Designing an antibody Fv against the ribonuclease P protein component of Pseudomonadota

Target sequence: MDRLRKRRDFLAAARARKRAEQGLVLQARERGDNAPPRIGFTVTRKVGCAVERNRAKRRLRAAAAEVLSLAAKDGYDYVLIGRQATLTRSWPDLLTDLSRALAAVHGKGERTGHPSRPKRSDSGKDRPHG

Starting design, numbered sequentially along each chain: VH: EVQLVQSGPELKKPGASVKVSCKASGYNFIGSIMNWVRQAPGQGLEWMGWIIVVTGLPTYADDFKGRFVFSLDTSVSTAYLQISSLKAEDTAVYYCERFEGPSNWGQGTLVTVSS VL: DIQVTQSPSSLSASVGDRVTITCITSTDILKNLNWYQQKPGKVPKLLISGADYLEPGVPSRFSGSGSGTDFTLTISSLQPEDVATYYCLQVYDAPLTFGQGTKVEIK

Folding the sequences together gives this model.
């Protein structure tokens, strides 16, 4: 899956449709072409030190390989944004977060109701959820 | 209420195939992951792998790559485990588990492989 | 792959005893360890998630502790209904890894 590299493409994705989950944020931008999907990763200093940011980024790349590698749509750019919980969340919970975020950004089955967050979840700051 | 209802016990000969079903209800099946766990008689729990429902993509633990296949029918909220070329050492109880959020287990399906 | 070593493999204790079960992982998994109880002939049941979070409906005599590589399940006062095999599971990275189990019996 091709990588998103240019700052302008990250900025465009940041203005597009998004879904926040406890372990990550997924942005999905429709480009208006039929080219293969591209994926980008963002982990800011809010997540932690350089070692922690690299660990979080490795986990996001691995999660994308599991969930997005065959489900990403042509003509889309995706950006996975690391959160503090990206580092600490269990692997199956992180994959569930991405699965739910992917369904939501493409309009599948998403509603209000309860977020799928366990009682031990990171508190949602100003994230839209449902 | 969350329920995982598995298909009944199976008695098979070596070389046959079996397909275990796990019907889910009471939660968002599409946004979930279905875990599969094996327990041979008198033995501990083994993680076999999982299937990501939104993509249909399975992940297998190394010992379960090959003859073991996870699949789904999302129209009836059902996960499947198929085991081909059955061997006597495949005799075990096979569990499905909703792993995320509250943990829920199916009741288990005993597969017995004997000549 | 993350190795998980659970000890002891079995133990026998009296009603009211404090029981301690240990899991050690080959790498730092933070608090990504679950504890399960399996009573004879029953399906496994999640007791503790995230190393120390007691699941709803689990008696308060059960507790979990630890972080990094060393984890402990404690039963503060063993009861007859606690006869079971206990398993830890690391859930930080795939492949997920169960401990070998600890069979707890009453003397």
């Amino acid at each position: 899956m091709d990588r998103l590299r240019k700052r302008r493409d990250f900025l465009a994705a940041a203005r597009a449709r998004k879904r926040a989950e406890q372990g990550l944020v997924l942005q999905a931008r429709e480009r208006g072409d039929n080219a293969p999907p591209r994926i980008g990763f963002t982990v800011t200093r809010k997540v932690g030190c350089a070692v922690e940011r690299n660990r979080a980024k490795r986990r996001l790349r691995a999660a994308a390989a599991e969930v997005l590698s065959l489900a990403a749509k042509d003509g889309y750019d995706y950006v996975l944004i690391g959160r503090q919980a990206t580092l600490t969340r269990s692997w199956p919970d992180l994959l569930t977060d991405l699965s739910r975020a992917l369904a939501a950004v493409h309009g599948k089955g998403e509603r209000t109701g309860h977020p799928s967050r366990p009682k031990r979840s990171d508190s949602g700051k100003d994230r839209p959820h449902g | 209420e969350v329920q995982l209802v598995q298909s009944g016990p199976e008695l098979k000969k070596p070389g046959a195939s079996v397909k275990v079903s796990c019907k889910a209800s009471g939660y968002n099946f599409i946004g979930s992951i279905m875990n599969w766990v094996r327990q041979a008689p008198g033995q501990g729990l083994e993680w076999m792998g999982w299937i990501i429902v939104v993509t249909g993509l399975p992940t297998y633990a190394d010992d379960f790559k090959g003859r073991f296949v996870f699949s789904l029918d999302t129209s009836v909220s059902t996960a499947y485990l198929q085991i081909s070329s059955l061997k006597a050492e495949d005799t075990a109880v096979y569990y499905c588990e909703r792993f995320e959020g509250p943990s829920n287990w199916g009741q288990g399906t005993l597969v017995t492989v004997s000549s | 792959d993350i190795q998980v070593t659970q000890s002891p493999s079995s133990l026998s204790a009296s009603v009211g005893d404090r029981v301690t079960i240990t899991c050690i992982t080959s790498t730092d998994i933070l608090k990504n360890l679950n504890w399960y109880q399996q009573k004879p002939g029953k399906v496994p049941k999640l007791l503790i998630s995230g190393a120390d979070y007691l699941e709803p409906g689990v008696p308060s005599r059960f507790s979990g502790s630890g972080s990094g590589t060393d984890f402990t399940l404690t039963i503060s006062s063993l009861q007859p209904e606690d006869v079971a095999t206990y398993y830890c599971l690391q859930v930080y990275d795939a492949p997920l890894t169960f401990g070998q189990g600890t069979k707890v019996e009453i003397k």

All structures and binding effects described here are computational predictions, not measurements.

1. Q: VL Val91, in CDR-L3, rests on target Ser90 and forms a backbone hydrogen bond with target Trp91. What does V91W do? A: The variant scores far below the starting design, which remains the current lead. No reliable pose emerges. An indole probably cannot fit where the backbones approach so closely.

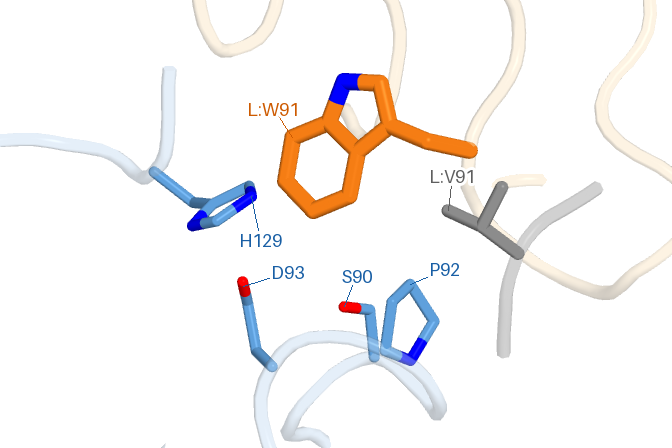
VL V91W near target Ser90, Pro92 and Asp93, with the old side chain gray, the new one orange and target residues blue. Here and below, any dashes link polar atoms that lie close in one sampled model; some don't hold up in repeat predictions, and the text doesn't count them.

2. Q: VH Val54, in CDR-H2, lies against target Ser99. How does V54E fare? A: It ranks far lower, and its placement is uncertain. Pressing a carboxylate against the helix may cost too much in lost hydration.

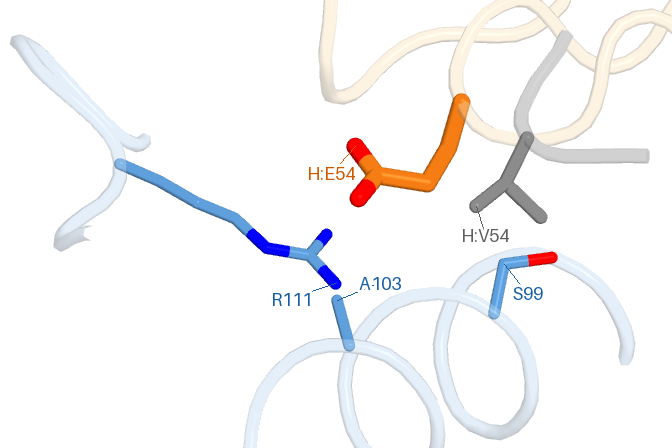
VH V54E near target Ser99, Ala103 and Arg111.

3. Q: VL Asn32, in CDR-L1, contacts target Ser90 and hydrogen-bonds to the backbone of target Thr88 and Ser90. What follows from N32W? A: A large predicted loss, with no dependable pose. Tryptophan likely cannot reproduce the compact amide's hydrogen bonds.

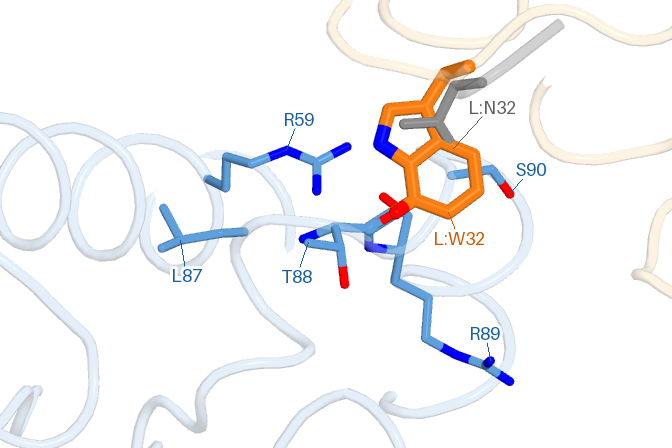
VL N32W near target Thr88, Arg89 and Ser90.

4. Q: VH Gly31 grazes target Thr96 and Arg100, while VL Asp28 has no lasting contact. What happens with VH G31N plus VL D28E? A: Predicted affinity is about unchanged, and neither is kept. VH Asn31 meets target Arg100 and VL Glu28 brushes target Arg55, but VH Trp50 loses target Pro92. These changes may offset each other.

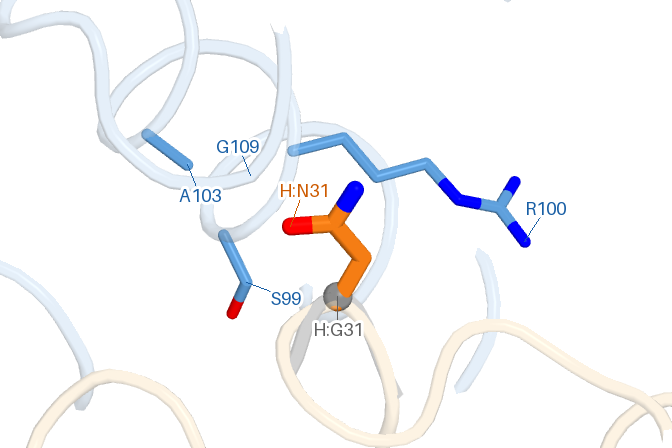
VH G31N near target Ser99, Arg100 and Ala103.

5. Q: VH Thr55 touches target Val67 and Ala71, and VL Tyr92 hydrogen-bonds to target Arg55. How do VH T55I and VL Y92F perform together? A: The pair scores far below the current lead and yields no trustworthy pose. Isoleucine may crowd the helix, and phenylalanine lacks tyrosine's hydroxyl, but this variant cannot separate the effects.

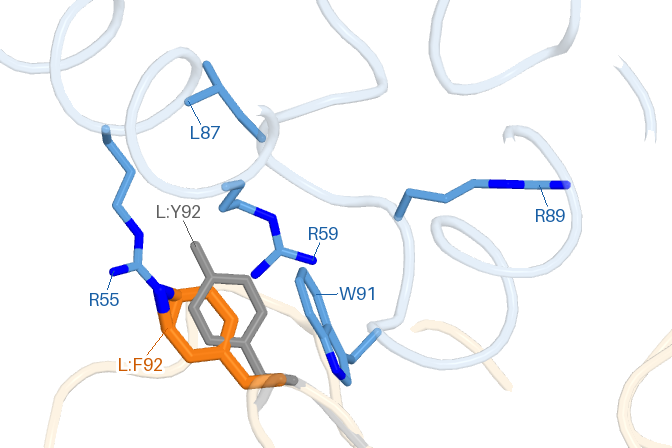
VL Y92F near target Arg55, Arg59 and Trp91.

6. Q: What does T55A alone do at that VH position, beside target Val67 and Ala71? A: It ranks higher and becomes the current lead. VH Ala55 retains only target Val67. The pose shifts, bringing VH Leu57 against target Glu66 and VL Tyr53 against target Gly124. A smaller side chain plausibly lets CDR-H2 settle better on the helix.

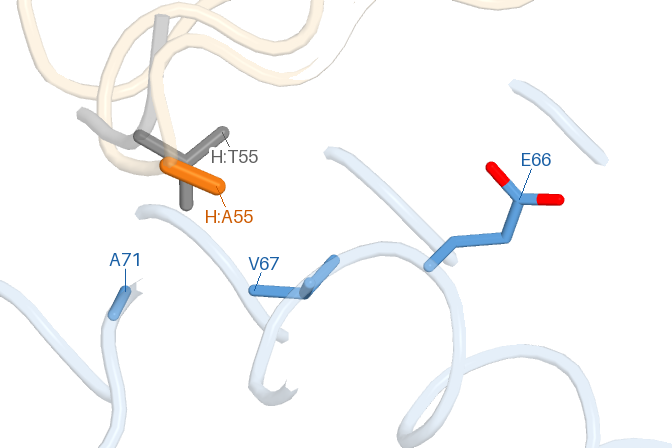
VH T55A near target Glu66, Val67 and Ala71.

7. Q: VH Phe99, in CDR-H3, sits on target Pro92. What is the effect of F99M? A: A large predicted gain makes this the current lead. VH Met99 still covers target Pro92, while VL Tyr53 leaves target Gly124. The contacts alone do not explain the gain, though flexible methionine may fit the proline better than a rigid ring does.

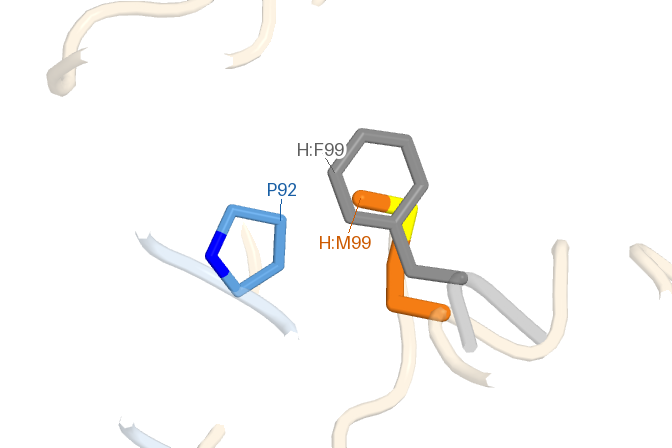
VH F99M near target Pro92.

8. Q: VL Tyr92 lies against target Arg55 and hydrogen-bonds to it. How does Y92V compare? A: It ranks about level and is not retained. In a shifted pose, VL Val92 only skims target Arg59 and Trp91, and VH Asn28 reaches target Gly109. The hydrogen bond appears dispensable here, casting more suspicion on isoleucine in variant 5.

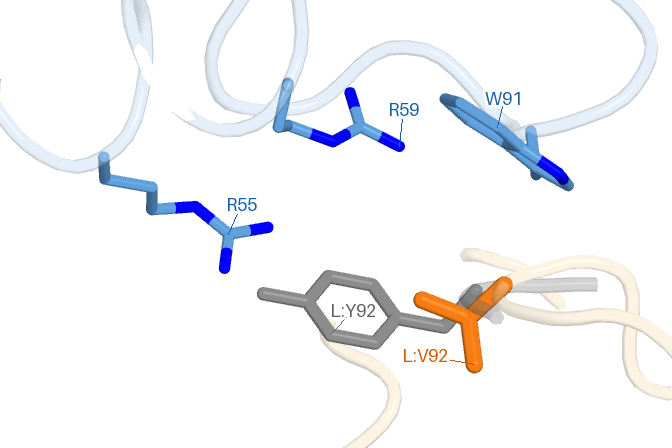
VL Y92V near target Arg55, Arg59 and Trp91.

9. Q: VL Tyr53, in CDR-L2, lightly touches target Pro128 and His129. What comes of Y53H? A: The variant scores about the same, so tyrosine stays. The pose moves, and histidine finds no stable partner. Glancing contacts with the target's tail probably contribute little.

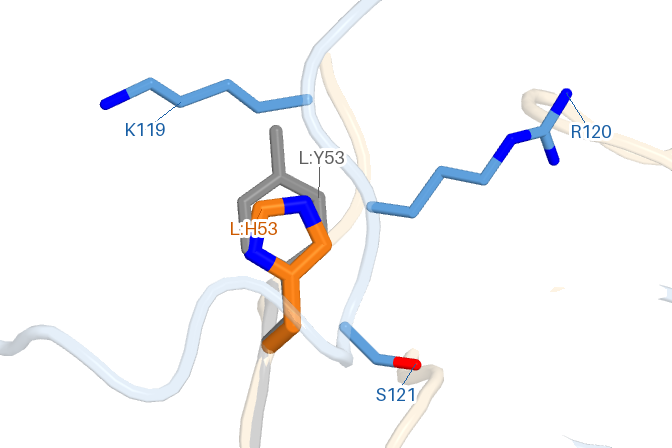
VL Y53H near target Lys119, Arg120 and Ser121, with the old binder laid onto the new pose.

10. Q: VH Leu57 rests on target Glu66 and Leu70, while framework residue VL Ser49 has no persistent contact. What do VH L57K and VL S49R do together? A: The variant is predicted to bind more tightly, and both mutations enter the current lead. VH Lys57 keeps both contacts and adds a salt bridge to target Glu66, while VL Arg49 remains unengaged. Lysine, with its hydrocarbon stem and charged tip, is the likelier contributor, although neither mutation is tested alone.

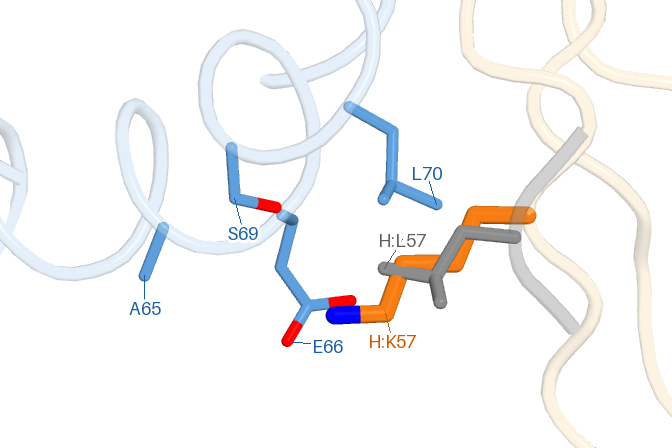
VH L57K near target Glu66, Ser69 and Leu70.

11. Q: VH Gly31 skims target Thr96, Ser99 and Arg100, and VH Ile52 lies on target Glu66 and Val67. How does G31L with I52R rank? A: Far lower, with no convincing pose. Arginine might bury bulk and charge against target Val67, or leucine might strain CDR-H1. Either could account for the loss.

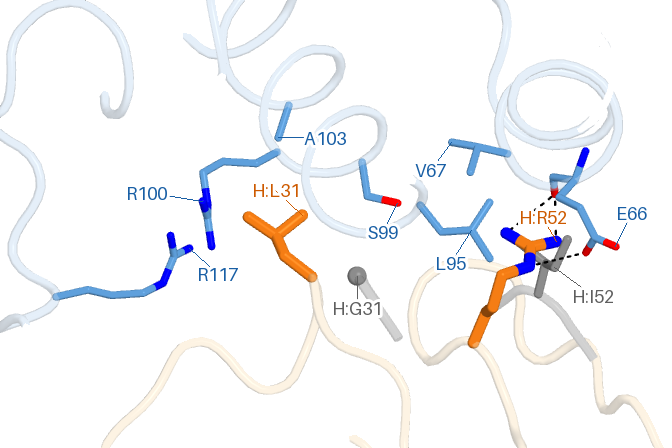
VH I52R and G31L near target Glu66, Val67, Ser99 and Arg100.

12. Q: In CDR-H1, VH Ile30 just reaches target Ala103, and VH Ile33 covers target Pro92 and Leu95. What results from I30L plus I33S? A: Predicted affinity is much lower. Neither new residue holds a contact. VH Ile52 trades target Glu66 and Val67 for Leu95, VH Val54 loses target Leu102, and VL Tyr92 gains contact and a backbone hydrogen bond with target Arg59. Stripping nonpolar cover from the proline and leucine is the likelier cause, though I33S is not isolated.

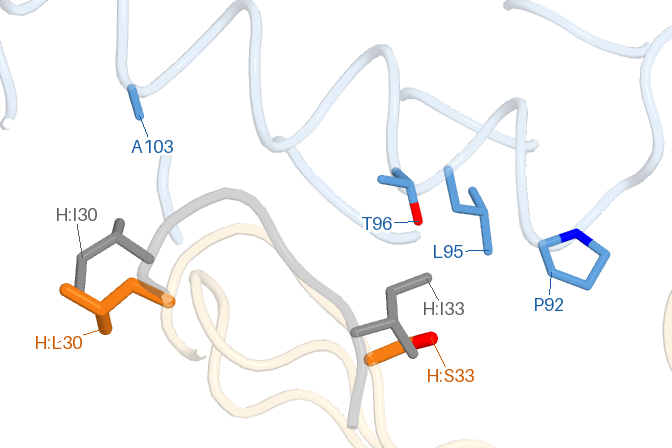
VH I33S and I30L near target Pro92, Leu95 and Ala103.

13. Q: VH Arg98, in CDR-H3, sits close to the like charge of target Arg100. What does R98E change? A: There is no clear predicted gain or loss, so arginine remains. VH Glu98 makes no lasting contact, although VH Glu100 now lies against target Arg100. Any repulsion was probably weak.

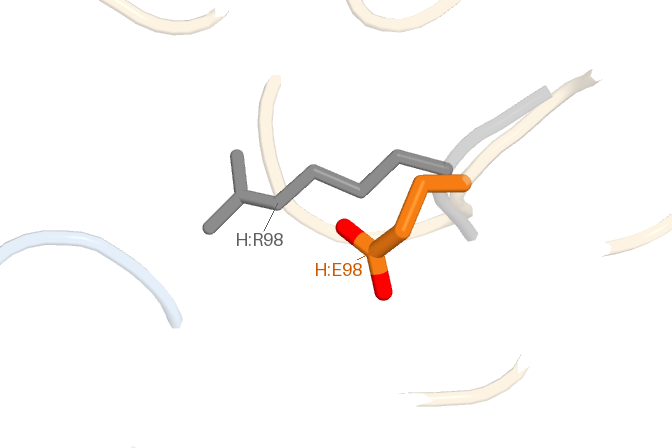
VH R98E, with the old binder laid onto the new pose and no target residue near enough to draw.

14. Q: VH Ala55 touches target Val67, and VH Lys57 contacts target Leu70 and forms a salt bridge with target Glu66. What about A55I with K57L? A: The variant is predicted to bind far more weakly. VH Ile55 keeps target Val67, but VH Leu57 holds only target Leu70. VH Ile52 loses target Glu66 and Val67, and VH Val54 loses target Leu102. New backbone hydrogen bonds, from VH Gly31 to target Arg100 and VL Tyr92 to target Arg59, do not compensate. Added bulk and the missing salt bridge may both unseat CDR-H2.

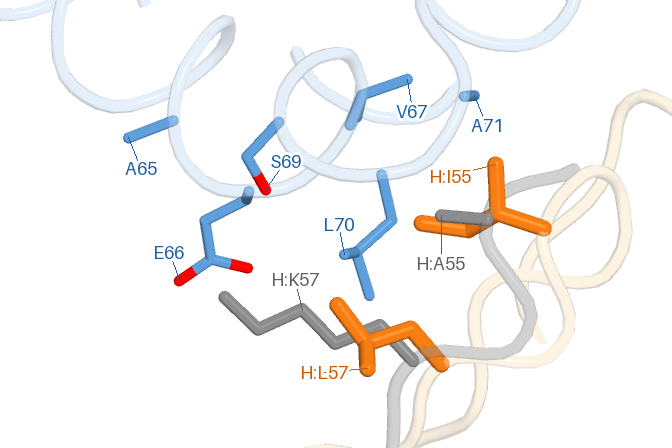
VH K57L and A55I near target Glu66, Val67 and Leu70.

The best design is variant 10, carrying VH T55A, L57K and F99M with VL S49R. It ranks far above the start, and its interface is predicted with confidence.

Final design: VH: EVQLVQSGPELKKPGASVKVSCKASGYNFIGSIMNWVRQAPGQGLEWMGWIIVVAGKPTYADDFKGRFVFSLDTSVSTAYLQISSLKAEDTAVYYCERMEGPSNWGQGTLVTVSS VL: DIQVTQSPSSLSASVGDRVTITCITSTDILKNLNWYQQKPGKVPKLLIRGADYLEPGVPSRFSGSGSGTDFTLTISSLQPEDVATYYCLQVYDAPLTFGQGTKVEIK

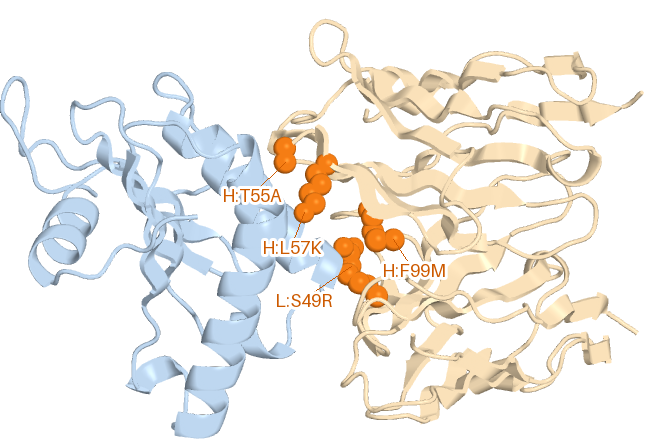
The whole final complex, with the target pale blue, the binder pale orange and side chains that differ from the start as orange spheres.

For this target, the predictions favor nonpolar cover over its Trp91, Pro92 and Leu95, supplied by VH Ile33, Trp50 and Met99, with methionine much preferred to phenylalanine. Along the target's helices, they favor VH Ile52, Val54 and a small Ala55, with VH Lys57 pairing with target Glu66. VH Glu100 forms another salt bridge, to target Arg100. Near target Thr88 to Trp91, compact VL Asn32 and Val91 preserve hydrogen bonds to the backbone.

The predictions disfavor tryptophan at VL 32 or 91 and glutamate at VH 54. Serine at VH 33, arginine at VH 52, leucine at VH 31 and isoleucine at VH 55 are also suspect, though each appears only alongside another mutation.